# Mutational analysis of a nanobody against Lactobacillus polyferredoxin

The site on Lactobacillus polyferredoxin is a largely helical surface where lysines and glutamates are interspersed with small or nonpolar residues. A binder must cover the nonpolar portions while accommodating charges of both signs. All structures and binding outcomes here are computed predictions, not measurements.

Target sequence, possibly one domain of the protein: MIKYNPGSYSATAKGMSGEIKVDLTVDETAIKDMNVDVSGESIMFGKMAGPHLKDEILAKQSPDVDAITGATTTSKAVIEATKEALNQAKK

Starting nanobody: QVQLQESGGGLVQAGGSLRLTCALSERNDDLFGLGWFRQPPGKEREFVASLRQYTGRTHYTDSVKGRFTISRDNAENTLYLQMNSLKTEDTAVYYCAASLSLDIGEVSDYDYWGQGTQVTVSS

Here is the predicted structure of the unmutated complex.
Amino acid sequence: MIKYNPGSYSATAKGMSGEIKVDLTVDETAIKDMNVDVSGESIMFGKMAGPHLKDEILAKQSPDVDAITGATTTSKAVIEATKEALNQAKK
Amino acid sequence: QVQLQESGGGLVQAGGSLRLTCALSERNDDLFGLGWFRQPPGKEREFVASLRQYTGRTHYTDSVKGRFTISRDNAENTLYLQMNSLKTEDTAVYYCAASLSLDIGEVSDYDYWGQGTQVTVSS
Repeated sequence: MIKYNPGSYSATAKGMSGEIKVDLTVDETAIKDMNVDVSGESIMFGKMAGPHLKDEILAKQSPDVDAITGATTTSKAVIEATKEALNQAKK
Repeated sequence: QVQLQESGGGLVQAGGSLRLTCALSERNDDLFGLGWFRQPPGKEREFVASLRQYTGRTHYTDSVKGRFTISRDNAENTLYLQMNSLKTEDTAVYYCAASLSLDIGEVSDYDYWGQGTQVTVSS
């Protein structure tokens, strides 16, 4: 089942404190790699949300994951940016 | 609960312009998107435009691209639809809406709705 045009795609979103960037690498059927830049967010909650969301999104192969408790704004910004980057990739 | 109230509708001649305003009762970080829909006479409510909460990305139905612009003022909790080069087929009741869902392209994706404002475009 072919879902994506293979390549690398990016999107940004406004987080709690700063801009969040998501970079995706996809092949025809799957998200192969993901980078979440939350460097503008707080050290305590925002920076923890990035790695957790990356793991969940890669495992589920979908941006539709739960926000991290205590980091709702950062989480939703990552989720939206991931959805947008995937939309750029879809056939 | 977010409450939505549209204003700015009215009667306008073809080729004219209108700006619709949607007041939101509060900022809501749980929203993923805001949108404008319309219901032409005798037809079902249809998608017009959407604005993503966090990316700011906009989307438009093909028939309004280049003529309509969705925007927002975060300080005033206000959503706008600038409608230019209006055509008689743009005649409809226009609704603003807000979504808790990540998908924001369809009527069923939206959780909060305004009451609607009538736009009538005469030839």

Numbering is sequential along each chain, not by an antibody scheme. Mutations are always in the nanobody, and each variant is built on and compared with the baseline, the best design so far.

1. R52G removes a CDR2 arginine that rests against target E80. Predicted affinity improves over the baseline. G52 hardly reaches E80, but binder T55 gains a hydrogen bond to it and trades contact with target A13 for A81. Removing the long side chain probably lets the loop settle more favorably. R52G is carried forward.

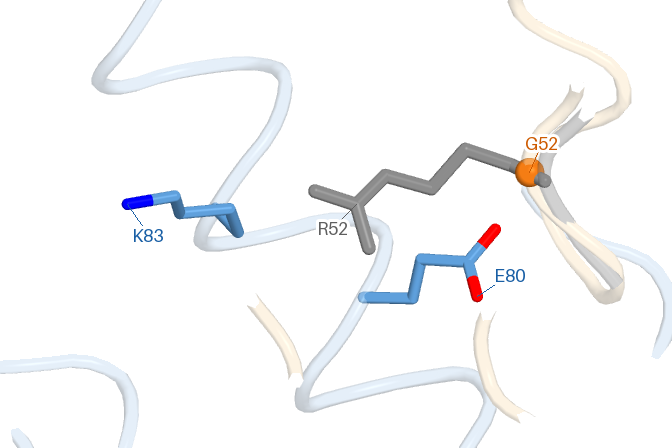
R52G near target E80 and K83, with the old side chain gray, the new one orange and target residues blue. Dashes in these pictures mark polar contacts in a single prediction; the discussion ignores those that don't recur across predictions.

2. F32P+Y54F+L102S alters all three CDRs. F32 contacts target K76, I79 and E80; Y54 lies against target K76, A77 and E80, with backbone hydrogen bonds to K14 and E80; L102 covers target P63, D64, I79, E80 and K83. With these mutations, engagement will likely be severely impaired. No reliable pose emerges. Lost nonpolar surface is a plausible cause, but no single mutation can be blamed.

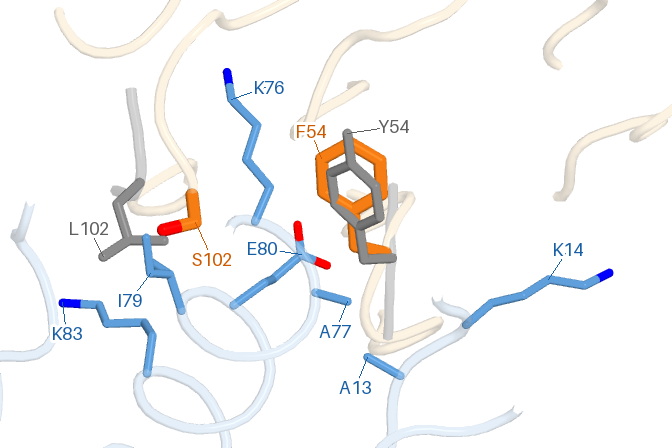
Y54F and L102S, laid onto the earlier pose, near target K14, K76, I79 and E80.

3. Y54E replaces only the CDR2 tyrosine lying over target K76, A77 and E80. If we introduce it, we expect much looser binding. The model cannot place the variant with confidence. Glutamate removes the ring and brings negative charge near target E80, and either could be costly.

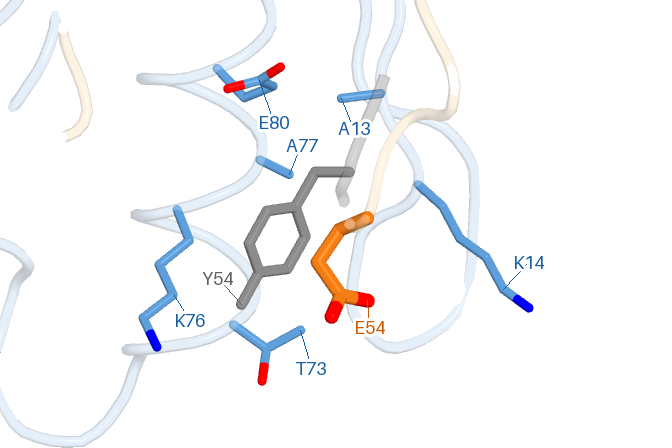
Y54E among target K14, K76, A77 and E80.

4. T55R changes a CDR2 threonine that touches target E80 and A81 and hydrogen-bonds to E80 through both backbone and side chain. Computed affinity declines sharply from the baseline, and the binding mode becomes uncertain. Despite the nearby acidic residues, arginine is probably too large for the space that threonine fills.

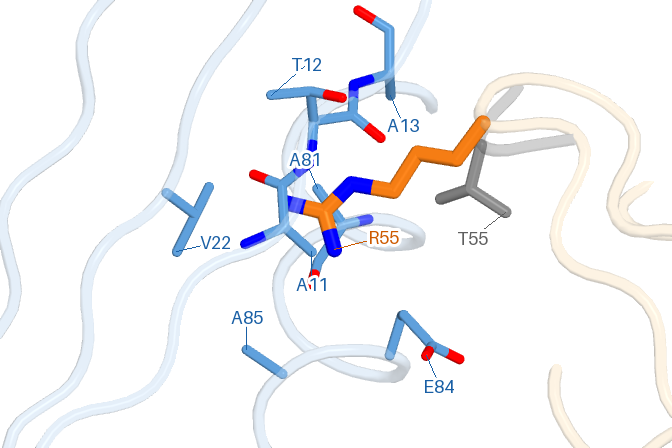
T55R, laid onto the earlier pose, near target A13, A81 and E84.

5. D29Y replaces a CDR1 aspartate that only grazes target T73 and K76. If the binder takes on this mutation, its engagement will likely be greatly weakened. No dependable pose is found. The sparse original contacts do not explain so large a loss, although a bulky ring may fit this polar edge poorly.

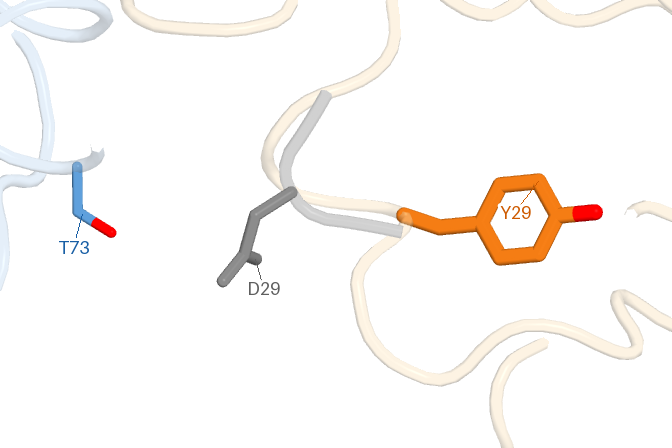
D29Y, laid onto the earlier pose, beside target T73.

6. G52M+Y54H+R57K changes CDR2, where G52 skirts target E80, Y54 bridges target K14 and the helix, and R57 forms a salt bridge with target E84. We expect looser binding. M52 contacts E80, H54 keeps the tyrosine's contacts and adds a hydrogen bond to the K14 backbone, and K57 retains the salt bridge. Binder T55 loses target A81. Refilling position 52 may disturb the loop, but the three effects are not separated.

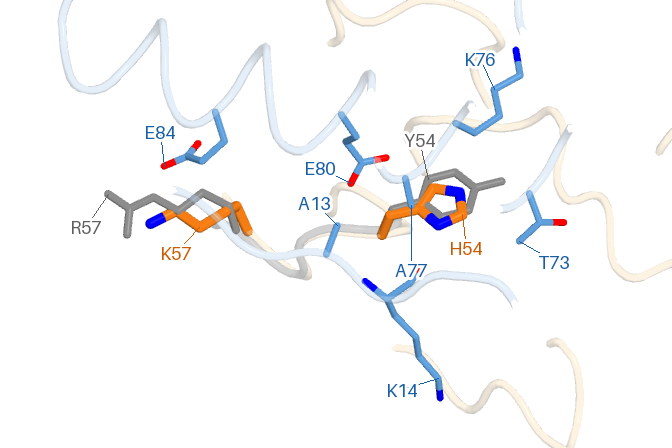
Y54H and R57K near target K14, K76, E80 and E84.

7. F32Q replaces the CDR1 ring that sits against target K76, I79 and E80. Predicted affinity falls far below the baseline, with no well-defined complex. A flexible amide is probably a poor substitute for a flat surface covering I79 and the aliphatic stems of the two charged residues.

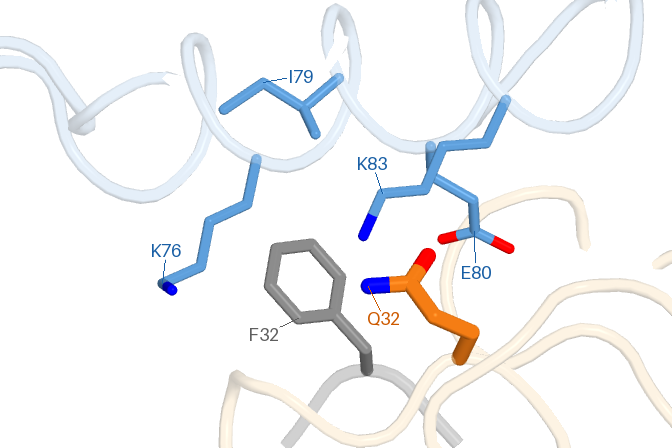
F32Q near target K76, I79, E80 and K83.

8. D29E lengthens the aspartate that makes marginal contact with target T73 and K76. Engagement will likely be enhanced. E29 lies against target T72 and hydrogen-bonds to T73, suggesting that the extra methylene brings the carboxylate within reach. D29E joins R52G in the baseline.

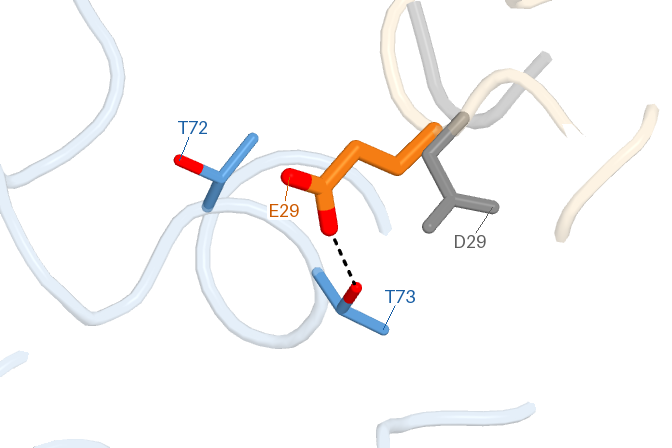
D29E beside target T72 and T73.

9. F32Y adds a hydroxyl to the ring contacting target K76, I79 and E80. With this mutation, we expect binding to hold steady. Y32 touches the same residues, consistent with the ring providing the useful surface. The baseline keeps F32.

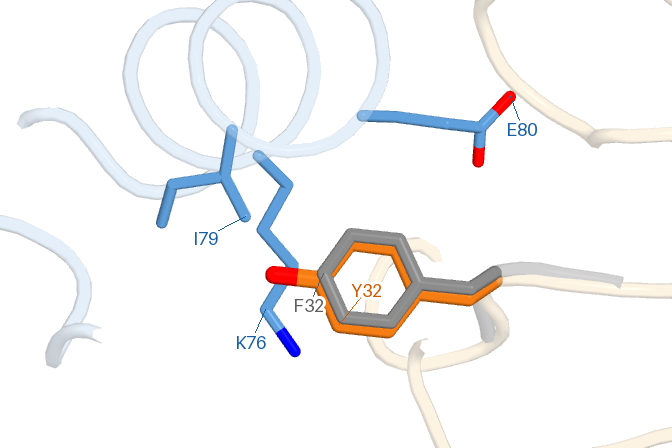
F32Y against target K76, I79 and E80.

10. E106R reverses the charge of a CDR3 residue with no persistent target contact. Computed affinity shows no real departure from the baseline. R106 also stays clear of the target, which probably explains the indifference. The mutation is not retained.

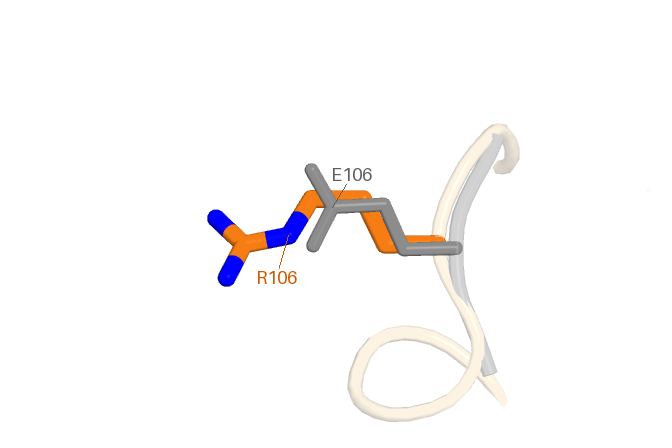
E106R, with no target residue close enough to be drawn.

11. Y54D+H59D+L102I changes the tyrosine at target K14, K76, A77 and E80, a CDR2 histidine that brushes target E84, and the leucine now covering target P63, D64, I79 and K83. Engagement will likely be severely impaired. The variant has no convincing pose. The result resembles Y54E and may again reflect an acid replacing the ring, though H59D and L102I could contribute.

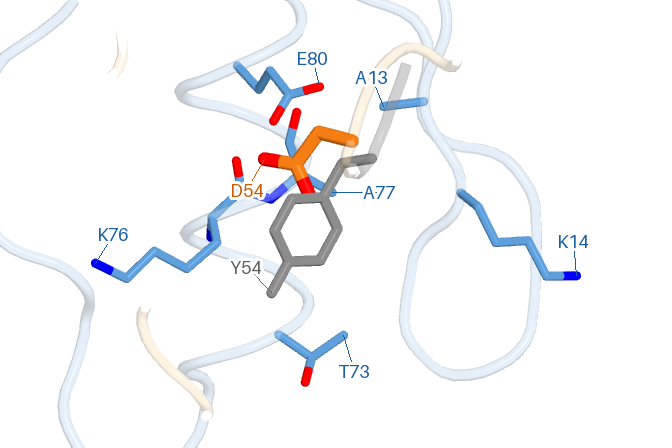
Y54D, laid onto the earlier pose, near target K14, K76, A77 and E80.

12. D30E extends a CDR1 aspartate that formed a salt bridge with target K76 at the start but now only skims T72 and K76. We expect essentially unchanged binding. E30 restores the salt bridge, yet that alone brings no clear gain, perhaps because exposed charges are already well solvated. The baseline keeps D30.

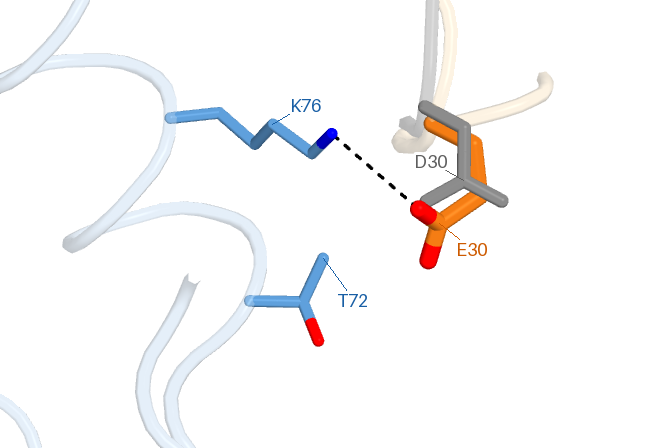
D30E near target T72 and K76.

13. L102T shortens the CDR3 leucine spanning target P63, D64, I79 and K83. Predicted affinity declines from the baseline. T102 retains only K83, although binder D30 regains its salt bridge with target K76. The smaller, more polar side chain apparently leaves the patch around P63 and I79 uncovered.

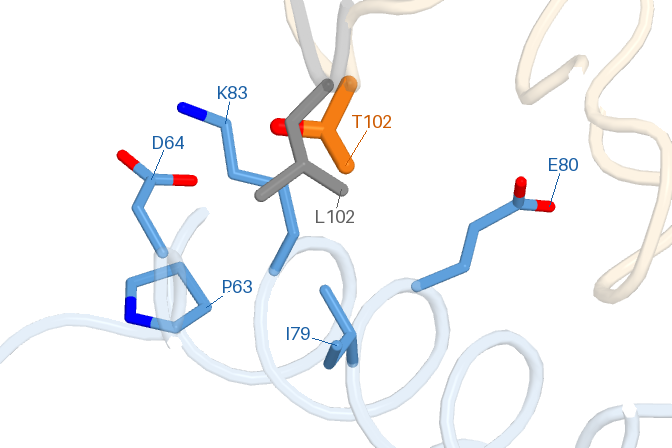
L102T near target P63, D64, I79 and K83.

14. D30E+F32Y+G105L changes the aspartate near target T72 and K76, the ring on target K76, I79 and E80, and a CDR3 glycine with no stable contact. With this combination, engagement will likely be enhanced. E30 lies along K76 and forms a salt bridge, Y32 keeps the ring's contacts, and L105 stays off the target. Binder Y54 gains target T73, and L102 gains E80. D30E and F32Y were each neutral alone, so the benefit may be cooperative or an indirect effect of G105L, which is not tested separately. All three enter the baseline.

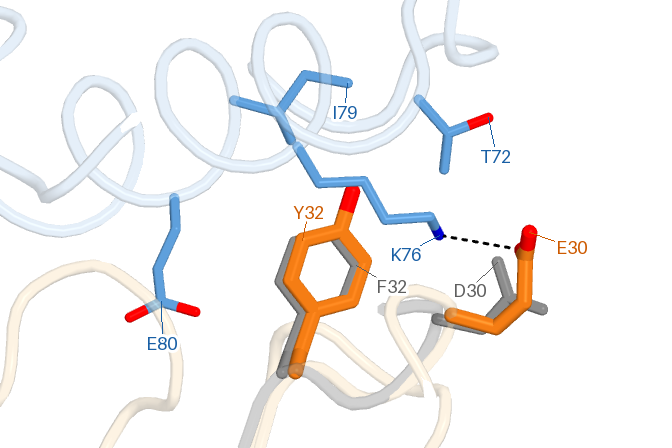
F32Y and D30E near target T72, K76, I79 and E80.

15. E30S removes the carboxylate paired with target K76. If we introduce it, we expect looser binding. S30 scarcely contacts the lysine, and the salt bridge is gone. Since D30E alone was neutral, an acid here may matter more than its exact length. E30 stays.

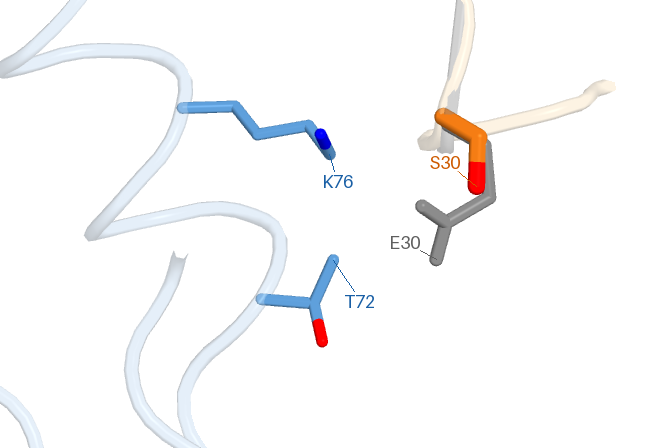
E30S near target T72 and K76.

16. Y32F removes the hydroxyl from the ring on target K76, I79 and E80. Computed affinity is about level with the baseline. F32 keeps those contacts, while binder Y54 loses target T73. The hydroxyl therefore seems dispensable for the gain in variant 14. The baseline retains Y32.

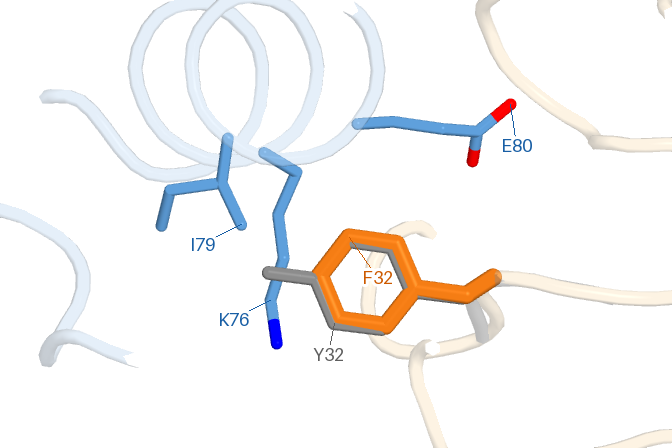
Y32F against target K76, I79 and E80.

17. R57A truncates the arginine that contacts target E84 and forms a salt bridge with it. Engagement will likely be preserved. A57 still touches E84 without the charge pair, and binder T55 regains target A81. The salt bridge appears to contribute little, or the new contact offsets its loss. R57 remains in the baseline.

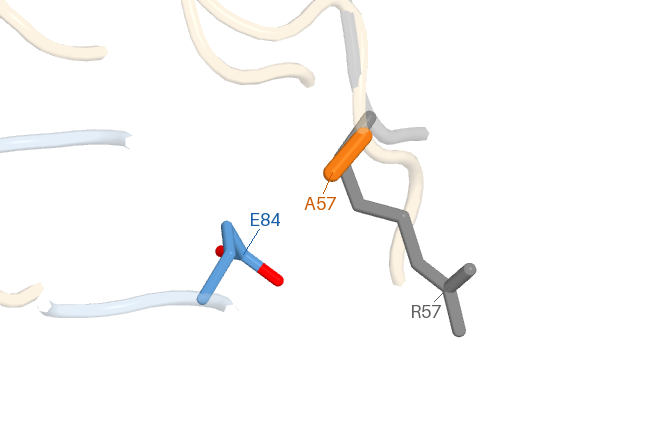
R57A beside target E84.

18. G52Q places a side chain where glycine only approaches target E80. We expect looser binding. Q52 contacts E80 and binder E29 gains a hydrogen bond to the target T73 backbone, but binder T55 loses its side-chain hydrogen bond to E80. That bond was also absent with R52, suggesting that bulk here can interfere with the loop's fit. G52 is kept.

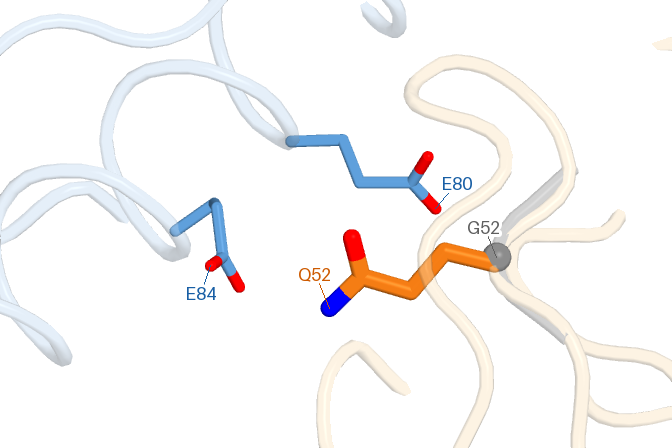
G52Q near target E80 and E84.

The best design is variant 14, which carries D29E+D30E+F32Y+R52G+G105L relative to the start. It is predicted to bind far better than the starting nanobody, and its interface is modelled with confidence.

Final sequence: QVQLQESGGGLVQAGGSLRLTCALSERNEELYGLGWFRQPPGKEREFVASLGQYTGRTHYTDSVKGRFTISRDNAENTLYLQMNSLKTEDTAVYYCAASLSLDILEVSDYDYWGQGTQVTVSS

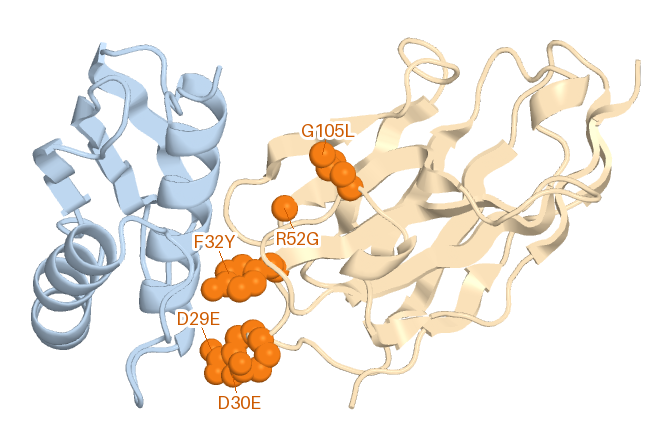
The final complex, with the target pale blue, the binder pale orange and side chains that differ from the start as orange spheres.

The predictions favor a binder that covers the target helix around K76, A77, I79 and E80 with rings and nonpolar side chains. Binder position 32 takes phenylalanine or tyrosine, Y54 lies over the helix while its backbone pairs with target K14, and L102 reaches across to target P63 and D64. The backbone of binder residues 53 to 55 hydrogen-bonds to target E80, with threonine preferred at 55 and glycine at 52.

At the edge, the predictions favor glutamate at binder position 29 for target T72 and T73, and an acid at 30 for target K76. Binder D103 pairs with target K83, but its importance is untested. Positions 57 and 106 tolerate the single substitutions tried, and the role of L105 is unresolved. The changes to avoid are an acid at 54, glutamine at 32, a small polar residue at 30 or 102, tyrosine at 29, and long side chains at 52 or 55.